Designing a Minibinder for a Putative Restriction Endonuclease Domain

A phenylalanine, flanked by aliphatic residues along a β-strand, marks the binding site on this putative restriction endonuclease domain-containing protein from Planctomycetota. Every structure and binding effect described here is predicted, and none is measured.

Target sequence: MPPIDVVFDEDEVFQPDIVFIKSENQDIIHKTAIHGIPDLIIGIVSPASTYYDTVEKKEIYRKYGVKECWLIFPDERVIGILTLESDEYLEFCKSKKEGLVKSKIVEGLEINSQDVFD

The 67-residue starting binder, the first parent sequence: RRRRFRRRRRFRRAEFDGYLLIPYGDEGFIAISRSAEDYFPFLNEFLAANAESVPEDLIERILEAQQ

Structure prediction before any mutation:
Amino acid sequence: MPPIDVVFDEDEVFQPDIVFIKSENQDIIHKTAIHGIPDLIIGIVSPASTYYDTVEKKEIYRKYGVKECWLIFPDERVIGILTLESDEYLEFCKSKKEGLVKSKIVEGLEINSQDVFD
Amino acid sequence: RRRRFRRRRRFRRAEFDGYLLIPYGDEGFIAISRSAEDYFPFLNEFLAANAESVPEDLIERILEAQQ
Repeated sequence: MPPIDVVFDEDEVFQPDIVFIKSENQDIIHKTAIHGIPDLIIGIVSPASTYYDTVEKKEIYRKYGVKECWLIFPDERVIGILTLESDEYLEFCKSKKEGLVKSKIVEGLEINSQDVFD
Repeated sequence: RRRRFRRRRRFRRAEFDGYLLIPYGDEGFIAISRSAEDYFPFLNEFLAANAESVPEDLIERILEAQQ
């Protein structure tokens, strides 16, 4: 199965694990790909690509205006939730091994970290 | 296509190529990559934690499609 393509423009294409798209932004949803900027992107950070996942992707997400980003670090058992505030990502909440994390921009969207990491 | 009258796991085709689209209450939509078991534990827990906002039968269909 191919991954989901999220196309910011001709030169910036990503394959995130999960995205959230608010109802008012639904025009970006196309049969073959998401064409536009999701409101929230969730990514699982692999050890082999940590710098790319945490530095380069995040900078592009900031440039294009992704409002919230979840970074999940399986080996460290960490979930970090960043929100875009005044053109800068700030940590909204974070967990390690256990603890509740929740979205700032999506009401009710939350997860208990210990349920994810065993 | 079909790919499929051979073997290898058959996933139910989503209405969308390469991803599943799930309504989330009135707020919007969750789009989920249909790829790979590296995401299944998180996906399962994520859906379970947010089950009140996602149709229950849709959660079951997603889990069945992962076989």

The binder's third strand pairs with the target strand carrying that residue, Phe20, and its first helix lies against target Leu109 to Val116. All substitutions are in the binder, and each design is compared with the parent sequence, the best so far.

Design 1. F16L/Y24I/E27V/Y39E replaces residues touching, respectively, target Ile29 to Lys31, the hydrophobic patch of Phe20, Val106 and Leu109, Ser23, and Asp17. Predicted binding is essentially unchanged, and the parent stays. Binder Ile24 keeps only target Phe20. Val27 removes a negative charge near target Glu107 while Glu39 adds one near target Asp17, so gains and losses may cancel.

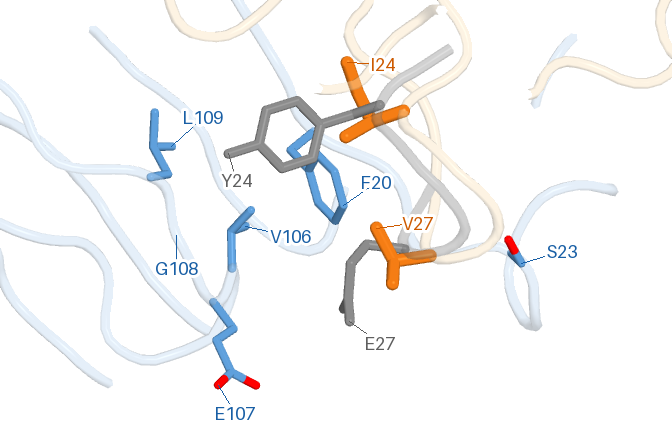
E27V and Y24I near target Phe20, Ser23 and Glu107, with old side chains gray, new ones orange and target residues blue. In every panel, a dashed line is a polar contact in that particular model; the description keeps to bonds found in a majority of the models.

Design 2. D17Y/Y19L/S33Q/E45D alters positions contacting target Lys31 and Thr32; Ile4, His30 and Ile34; Ile4 and Asp17; and Asp115, in that order. Predicted affinity falls. Binder Gln33 gains hydrogen bonds, but Leu19 retains only target Ile4, and Tyr17 loses the backbone bond to target Lys31. These losses may outweigh the gain, though no single substitution can be blamed.

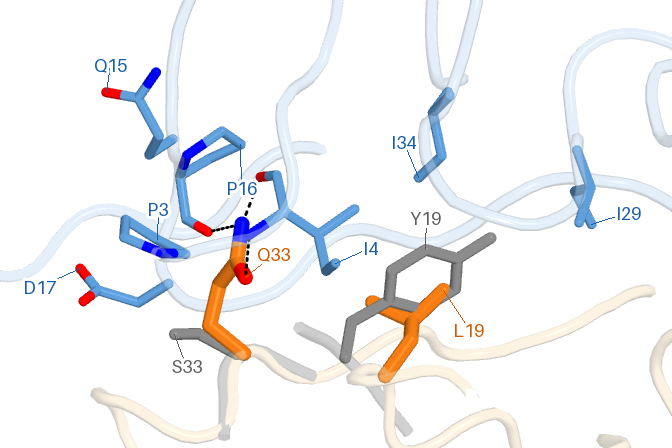
S33Q and Y19L with target Ile4, Pro16, Asp17 and Ile34.

Design 3. In D17N/Y24R/I30M/F42L, binder Asp17 starts beside target Lys31, Tyr24 and Ile30 against target Phe20, and Phe42 among target Ile18, Ile42, Ile72, Ile111 and Val116. The calculation strongly disfavors this design and cannot place it reliably. Putting a charge on one hydrophobic patch while shrinking the side chain in another plausibly costs too much.

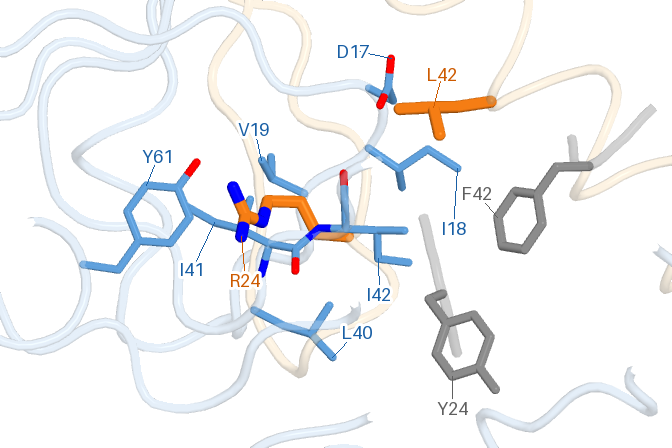
F42L and Y24R laid onto the parent's pose, with target Ile18, Val19 and Ile42.

Design 4. G18L/N50Y enlarges a loop glycine that grazes target Pro2 to Ile4, and an asparagine that rests on target Leu109 and hydrogen-bonds to the Glu110 backbone. The design is predicted to bind more weakly. Both new side chains make only glancing contact, and neighboring binder Asp17 releases target Lys31 and Thr32. Bulk apparently does not replace a well-placed polar group here.

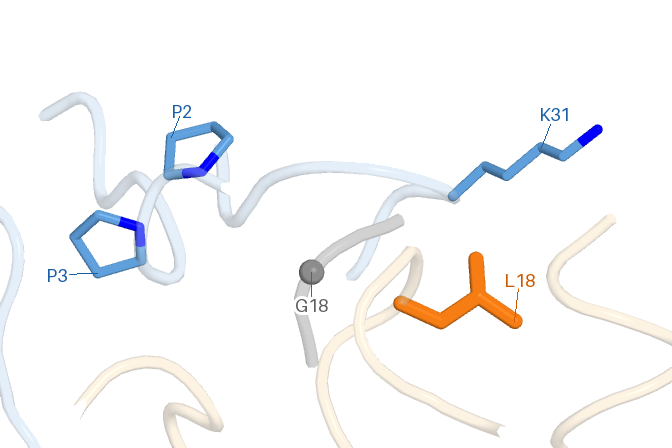
G18L beside target Pro2, Pro3 and Lys31.

Design 5. Y19F/S35V changes a tyrosine that lies on target Ile4 and Ile34 and bonds to the His30 backbone, plus a serine just reaching target Met1 and Pro3. Predicted affinity holds steady. Binder Phe19 loses the hydrogen bond but keeps the packing and adds target Ala33, while Val35 meets target Met1. The tyrosine hydroxyl seems dispensable in this setting.

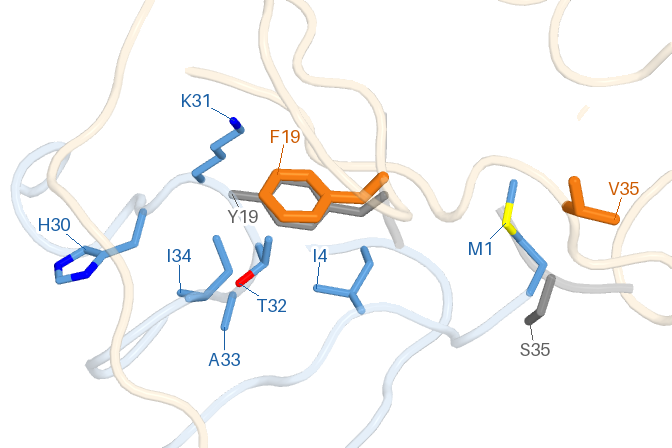
Y19F and S35V with target Met1, Ile4, His30 and Ile34.

Design 6. G28M/D38H replaces a strand glycine whose backbone bonds to target Ser23, and an aspartate with no lasting target contact. By the model, this design is less likely to bind. Binder Met28 reaches target Phe20 and Val106, exactly the residues that binder Tyr24 now loses, while His38 touches nothing steadily. The glycine probably leaves room for the tyrosine.

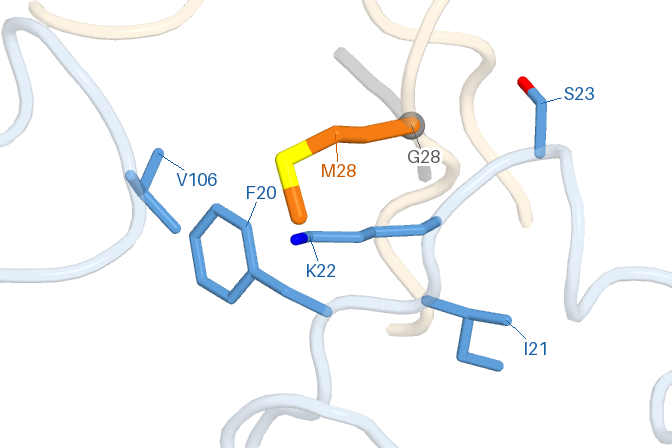
G28M among target Phe20, Lys22, Ser23 and Val106.

Design 7. E45Y/F46V alters the first helix, where the glutamate sits by the like charge of target Asp115 and the phenylalanine contacts target Ile42, Trp70, Leu109 and Ile111. The calculation shows no clear preference. Binder Val46 falls out of contact, while Tyr45 covers target Ile111 and bonds to the Glu110 backbone. One ring may be standing in for the other.

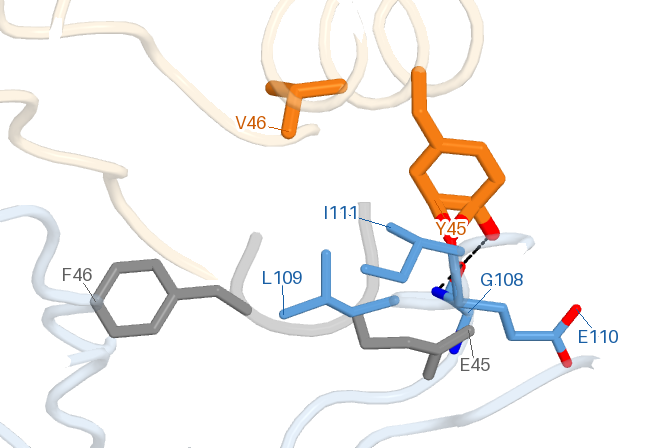
E45Y and F46V near target Leu109, Glu110 and Ile111, with the old binder laid onto the new pose.

Design 8. Y19N/S33F/Y39K/E45H changes the tyrosine on target Ile4 and Ile34, the serine and tyrosine at target Asp17, and the glutamate beside target Asp115. Predicted binding is about the same, although the binder shifts. Its Phe33 spreads over target Val6, Pro16 and Val19, and its Lys39 forms a salt bridge with target Asp17. These additions may offset the packing lost at position 19.

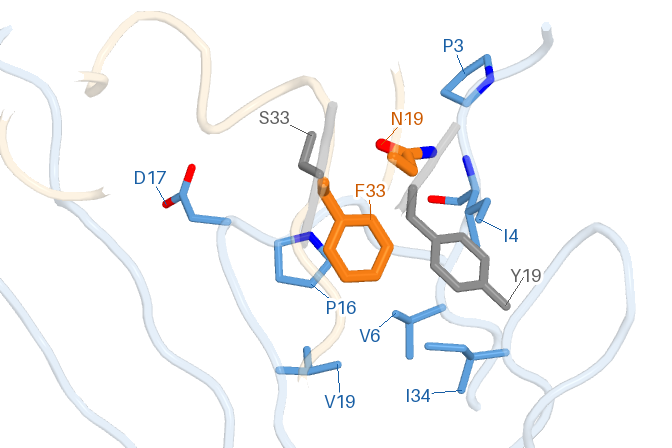
S33F and Y19N with target Ile4, Val6, Pro16 and Val19.

Design 9. Y24T/F29Q replaces the binder rings lying on the target's Phe20 patch and on its Gln26 and Ile29. Predicted affinity falls sharply, and no dependable arrangement emerges. Both replacements are smaller and more polar, so lost hydrophobic burial is a likely cause, though their shares cannot be separated.

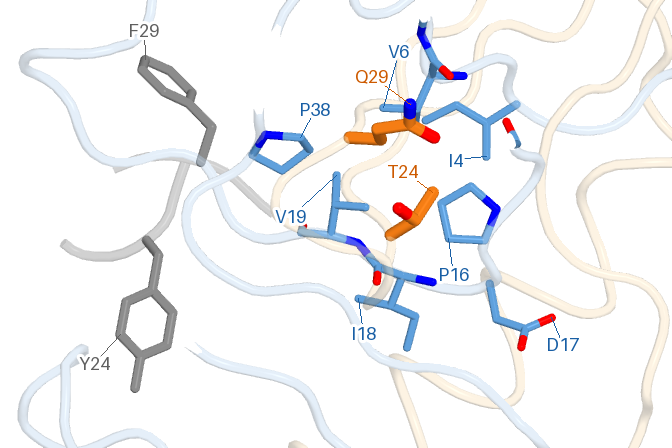
Y24T and F29Q laid onto the parent's pose, with target Phe14, Pro16, Ile18 and Val19.

Design 10. R34T/E45K changes an arginine against target Met1 and reverses the charge facing target Asp115. Predicted binding is effectively unchanged. Binder Thr34 still touches target Met1, and Lys45 bonds to the backbone of target Asp115 without forming a salt bridge. Repulsion at this position appears to cost little.

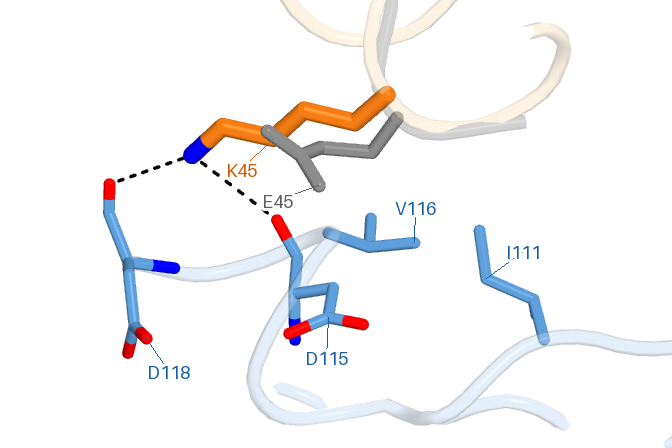
E45K near target Ile111, Asp115 and Val116.

Design 11. L21F/F29Y enlarges two binder residues that both lie against target Ile29. The design is disfavored by the calculation. Both keep their contacts, but the binder moves, and its Asp17 and Tyr19 lose hydrogen bonds to target Lys31 and His30. Crowding around target Ile29 could explain the displacement.

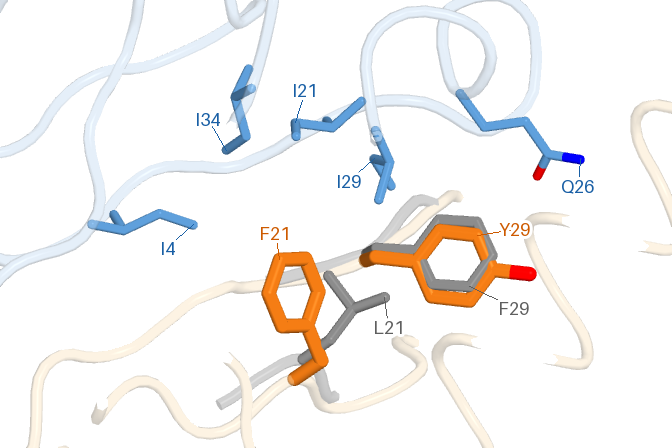
F29Y and L21F around target Ile21, Gln26 and Ile29.

Design 12. L21F/Y24N pairs the same enlargement at target Ile29 with replacement of the tyrosine on target Phe20, Val106 and Leu109. The design is far less likely to bind, by the model, and has no trustworthy placement. Since L21F allowed a bound pose in design 11, Y24N is the stronger suspect. Arginine, threonine and asparagine at 24 all accompany severe losses, whereas isoleucine does not, suggesting a need for hydrophobic surface.

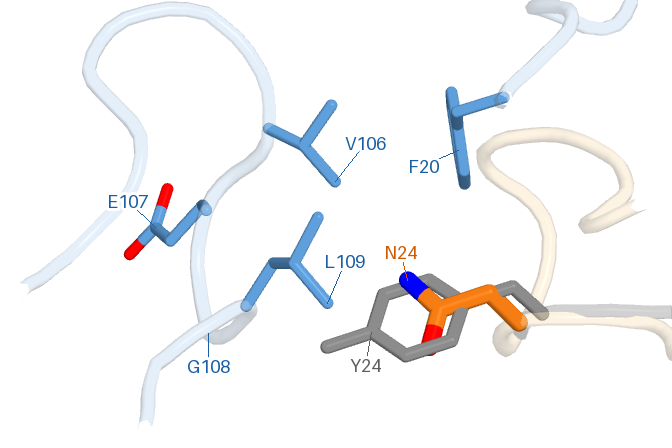
Y24N with target Phe20, Val106 and Leu109.

Design 13. Y19D/N50D puts acids in place of the tyrosine on target Ile4 and Ile34 and the asparagine at target Leu109 and Glu110. Predicted binding is reduced. The binder shifts, its Asp19 holds only target Ile4, and its Asp50 leaves the interface. Neutral asparagine at 19 was tolerated in design 8, so added negative charge against this acidic target may be the problem.

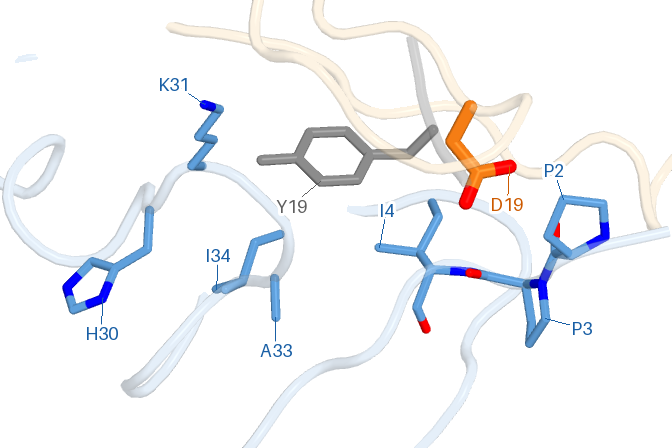
Y19D with target Ile4, His30 and Ile34.

Design 14. G18N/E27Q changes the glycine skimming target Pro2 to Ile4 and the glutamate that pairs with target Ser23 close to Glu107. Predicted affinity rises, and this becomes the parent sequence. Binder Asn18 hydrogen-bonds to the backbones of target Pro3 and Thr32. Gln27 keeps the Ser23 bonds, contacts target Val106 and bonds to the Glu107 backbone. Either substitution may be responsible, but leucine at 18 and valine at 27 brought no gain in their designs, which hints that the amides' hydrogen bonds matter.

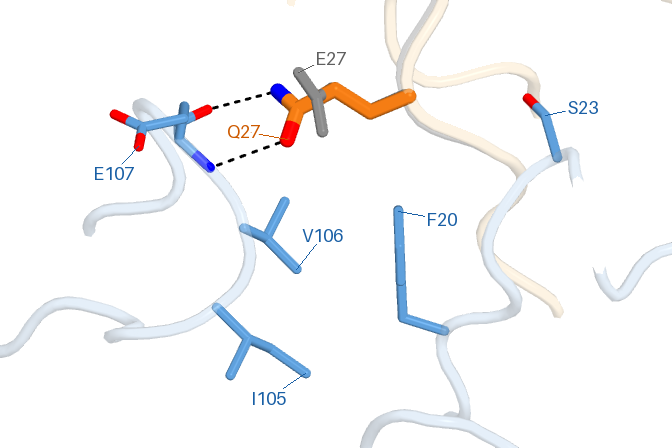
E27Q with target Ser23, Val106 and Glu107.

Design 15. Y39R/I62A replaces a tyrosine on target Ile44 and an isoleucine that, in the new parent, lies along target Ile29 to Lys31. Predicted affinity stays level. Binder Arg39 forms a salt bridge with target Asp17, while Ala62 loses contact. The effects may cancel, but glutamate and lysine at 39 also came with no net change, so charge there seems secondary.

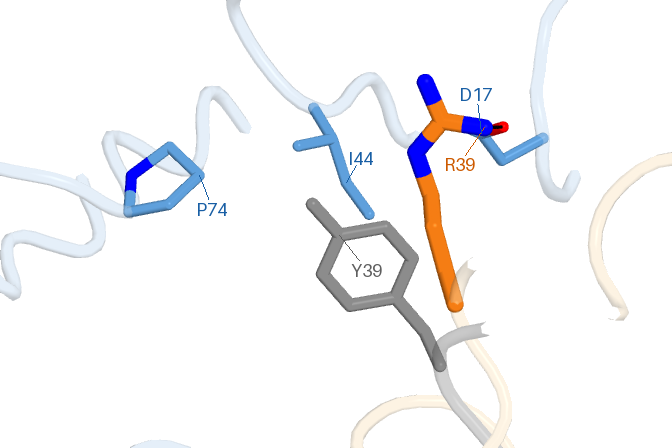
Y39R with target Asp17, Ile44 and Pro74.

Design 16. D26G/F46Y alters an aspartate whose backbone bonds to target Ser23 and a phenylalanine now touching only target Leu109. The design is predicted to bind about as tightly as its parent. Binder Gly26 preserves the bond, which needs no side chain. Tyr46 makes no persistent contact, suggesting that the phenylalanine contributes little in this parent.

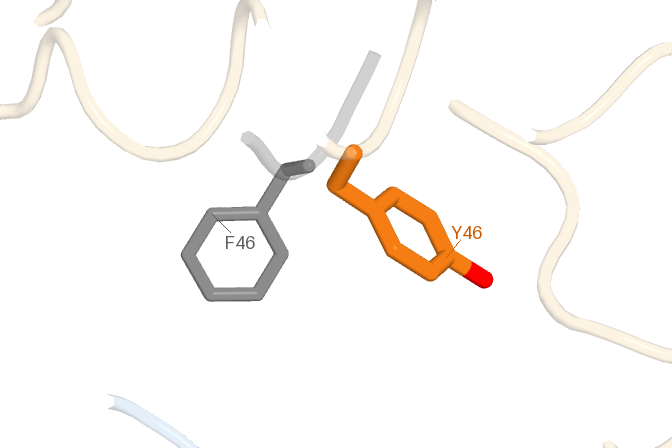
F46Y, with the old binder laid onto the new pose and no target residue close enough to draw.

Design 17. I30F/F46H/E52G/A65S changes the isoleucine on target Phe20, the phenylalanine on target Leu109, and two loop residues without steady target contacts. Predicted binding is improved, and all four substitutions enter the parent sequence. Binder Phe30 spans target Ile18, Phe20 and Leu109, and His46 lies along target Leu109 to Ile111, bonding to the Glu110 backbone. Ser65 bonds to the backbone of target Lys31, while Gly52 remains out of contact. Broader packing and new hydrogen bonds plausibly both help, though neither is isolated.

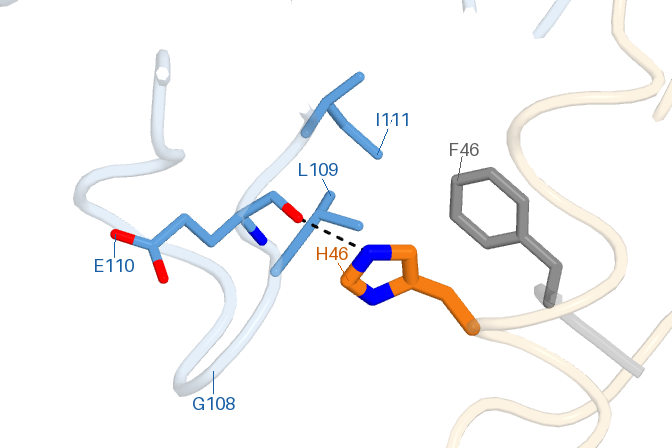
F46H with target Leu109, Glu110 and Ile111, the old binder laid onto the new pose.

Design 18. Y19F/F42R changes the tyrosine at target Ile4, Ile29 and His30 and the phenylalanine on target Ile111, Asp115 and Val116. The design is predicted to bind more weakly. Binder Phe19 keeps its packing but not its hydrogen bond. Arg42 gains a salt bridge with target Asp115 yet abandons Ile111 and Val116. Because Y19F was tolerated in design 5, albeit in another parent, lost hydrophobic contact at 42 is the likelier cause.

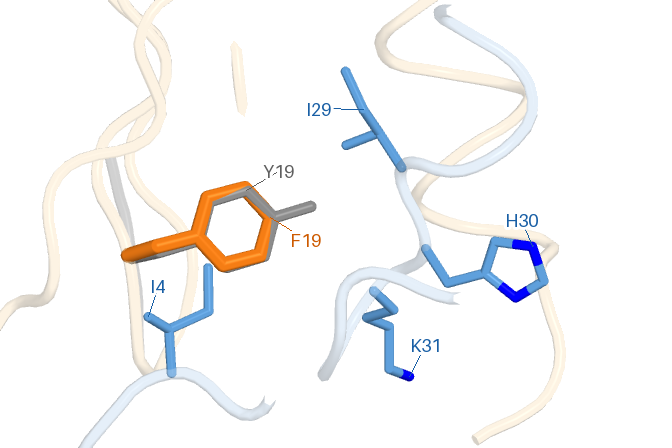
Y19F with target Ile4, Ile29 and His30.

The best overall is design 17, which carries G18N/E27Q/I30F/F46H/E52G/A65S. It has a confidently modelled interface and is predicted to bind far more tightly than the starting binder.

Final sequence: RRRRFRRRRRFRRAEFDNYLLIPYGDQGFFAISRSAEDYFPFLNEHLAANAGSVPEDLIERILESQQ

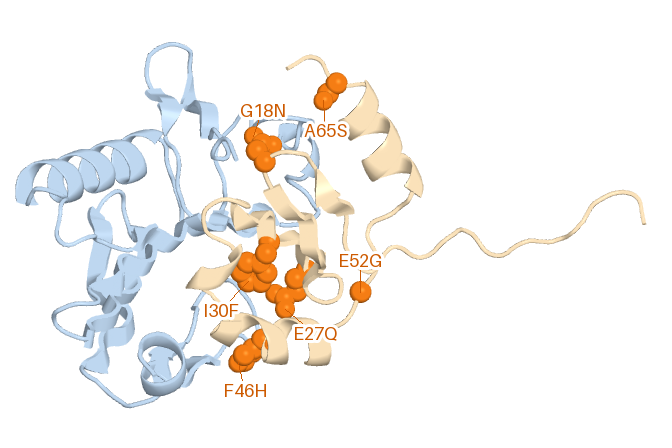
The final complex, with the target pale blue, the binder pale orange and side chains that differ from the start as orange spheres.

The predictions favor a binder whose residues 27, 29, 31 and 33 pair through their backbones with target Ser23, Ile21, Val19 and Asp17. Around that pairing they favor hydrophobic side chains: binder Tyr24 and Phe30 on the target's Phe20 patch, Leu21 on target Ile29, and Phe42 on target Ile111 and Val116. At the margins, the favored designs use polar side chains that can reach the target backbone, namely binder Asn18, Gln27, His46 and Ser65, although these arrived in groups.

The calculations argue against small polar or charged residues at binder position 24, a bulky side chain at 28, enlarging 21 and 29 together, and adding acids at 19 and 50 together. Positive charges at 39 and 45 bring no evident predicted gain, and trading the hydrophobic packing at 42 for a salt bridge appears disfavored.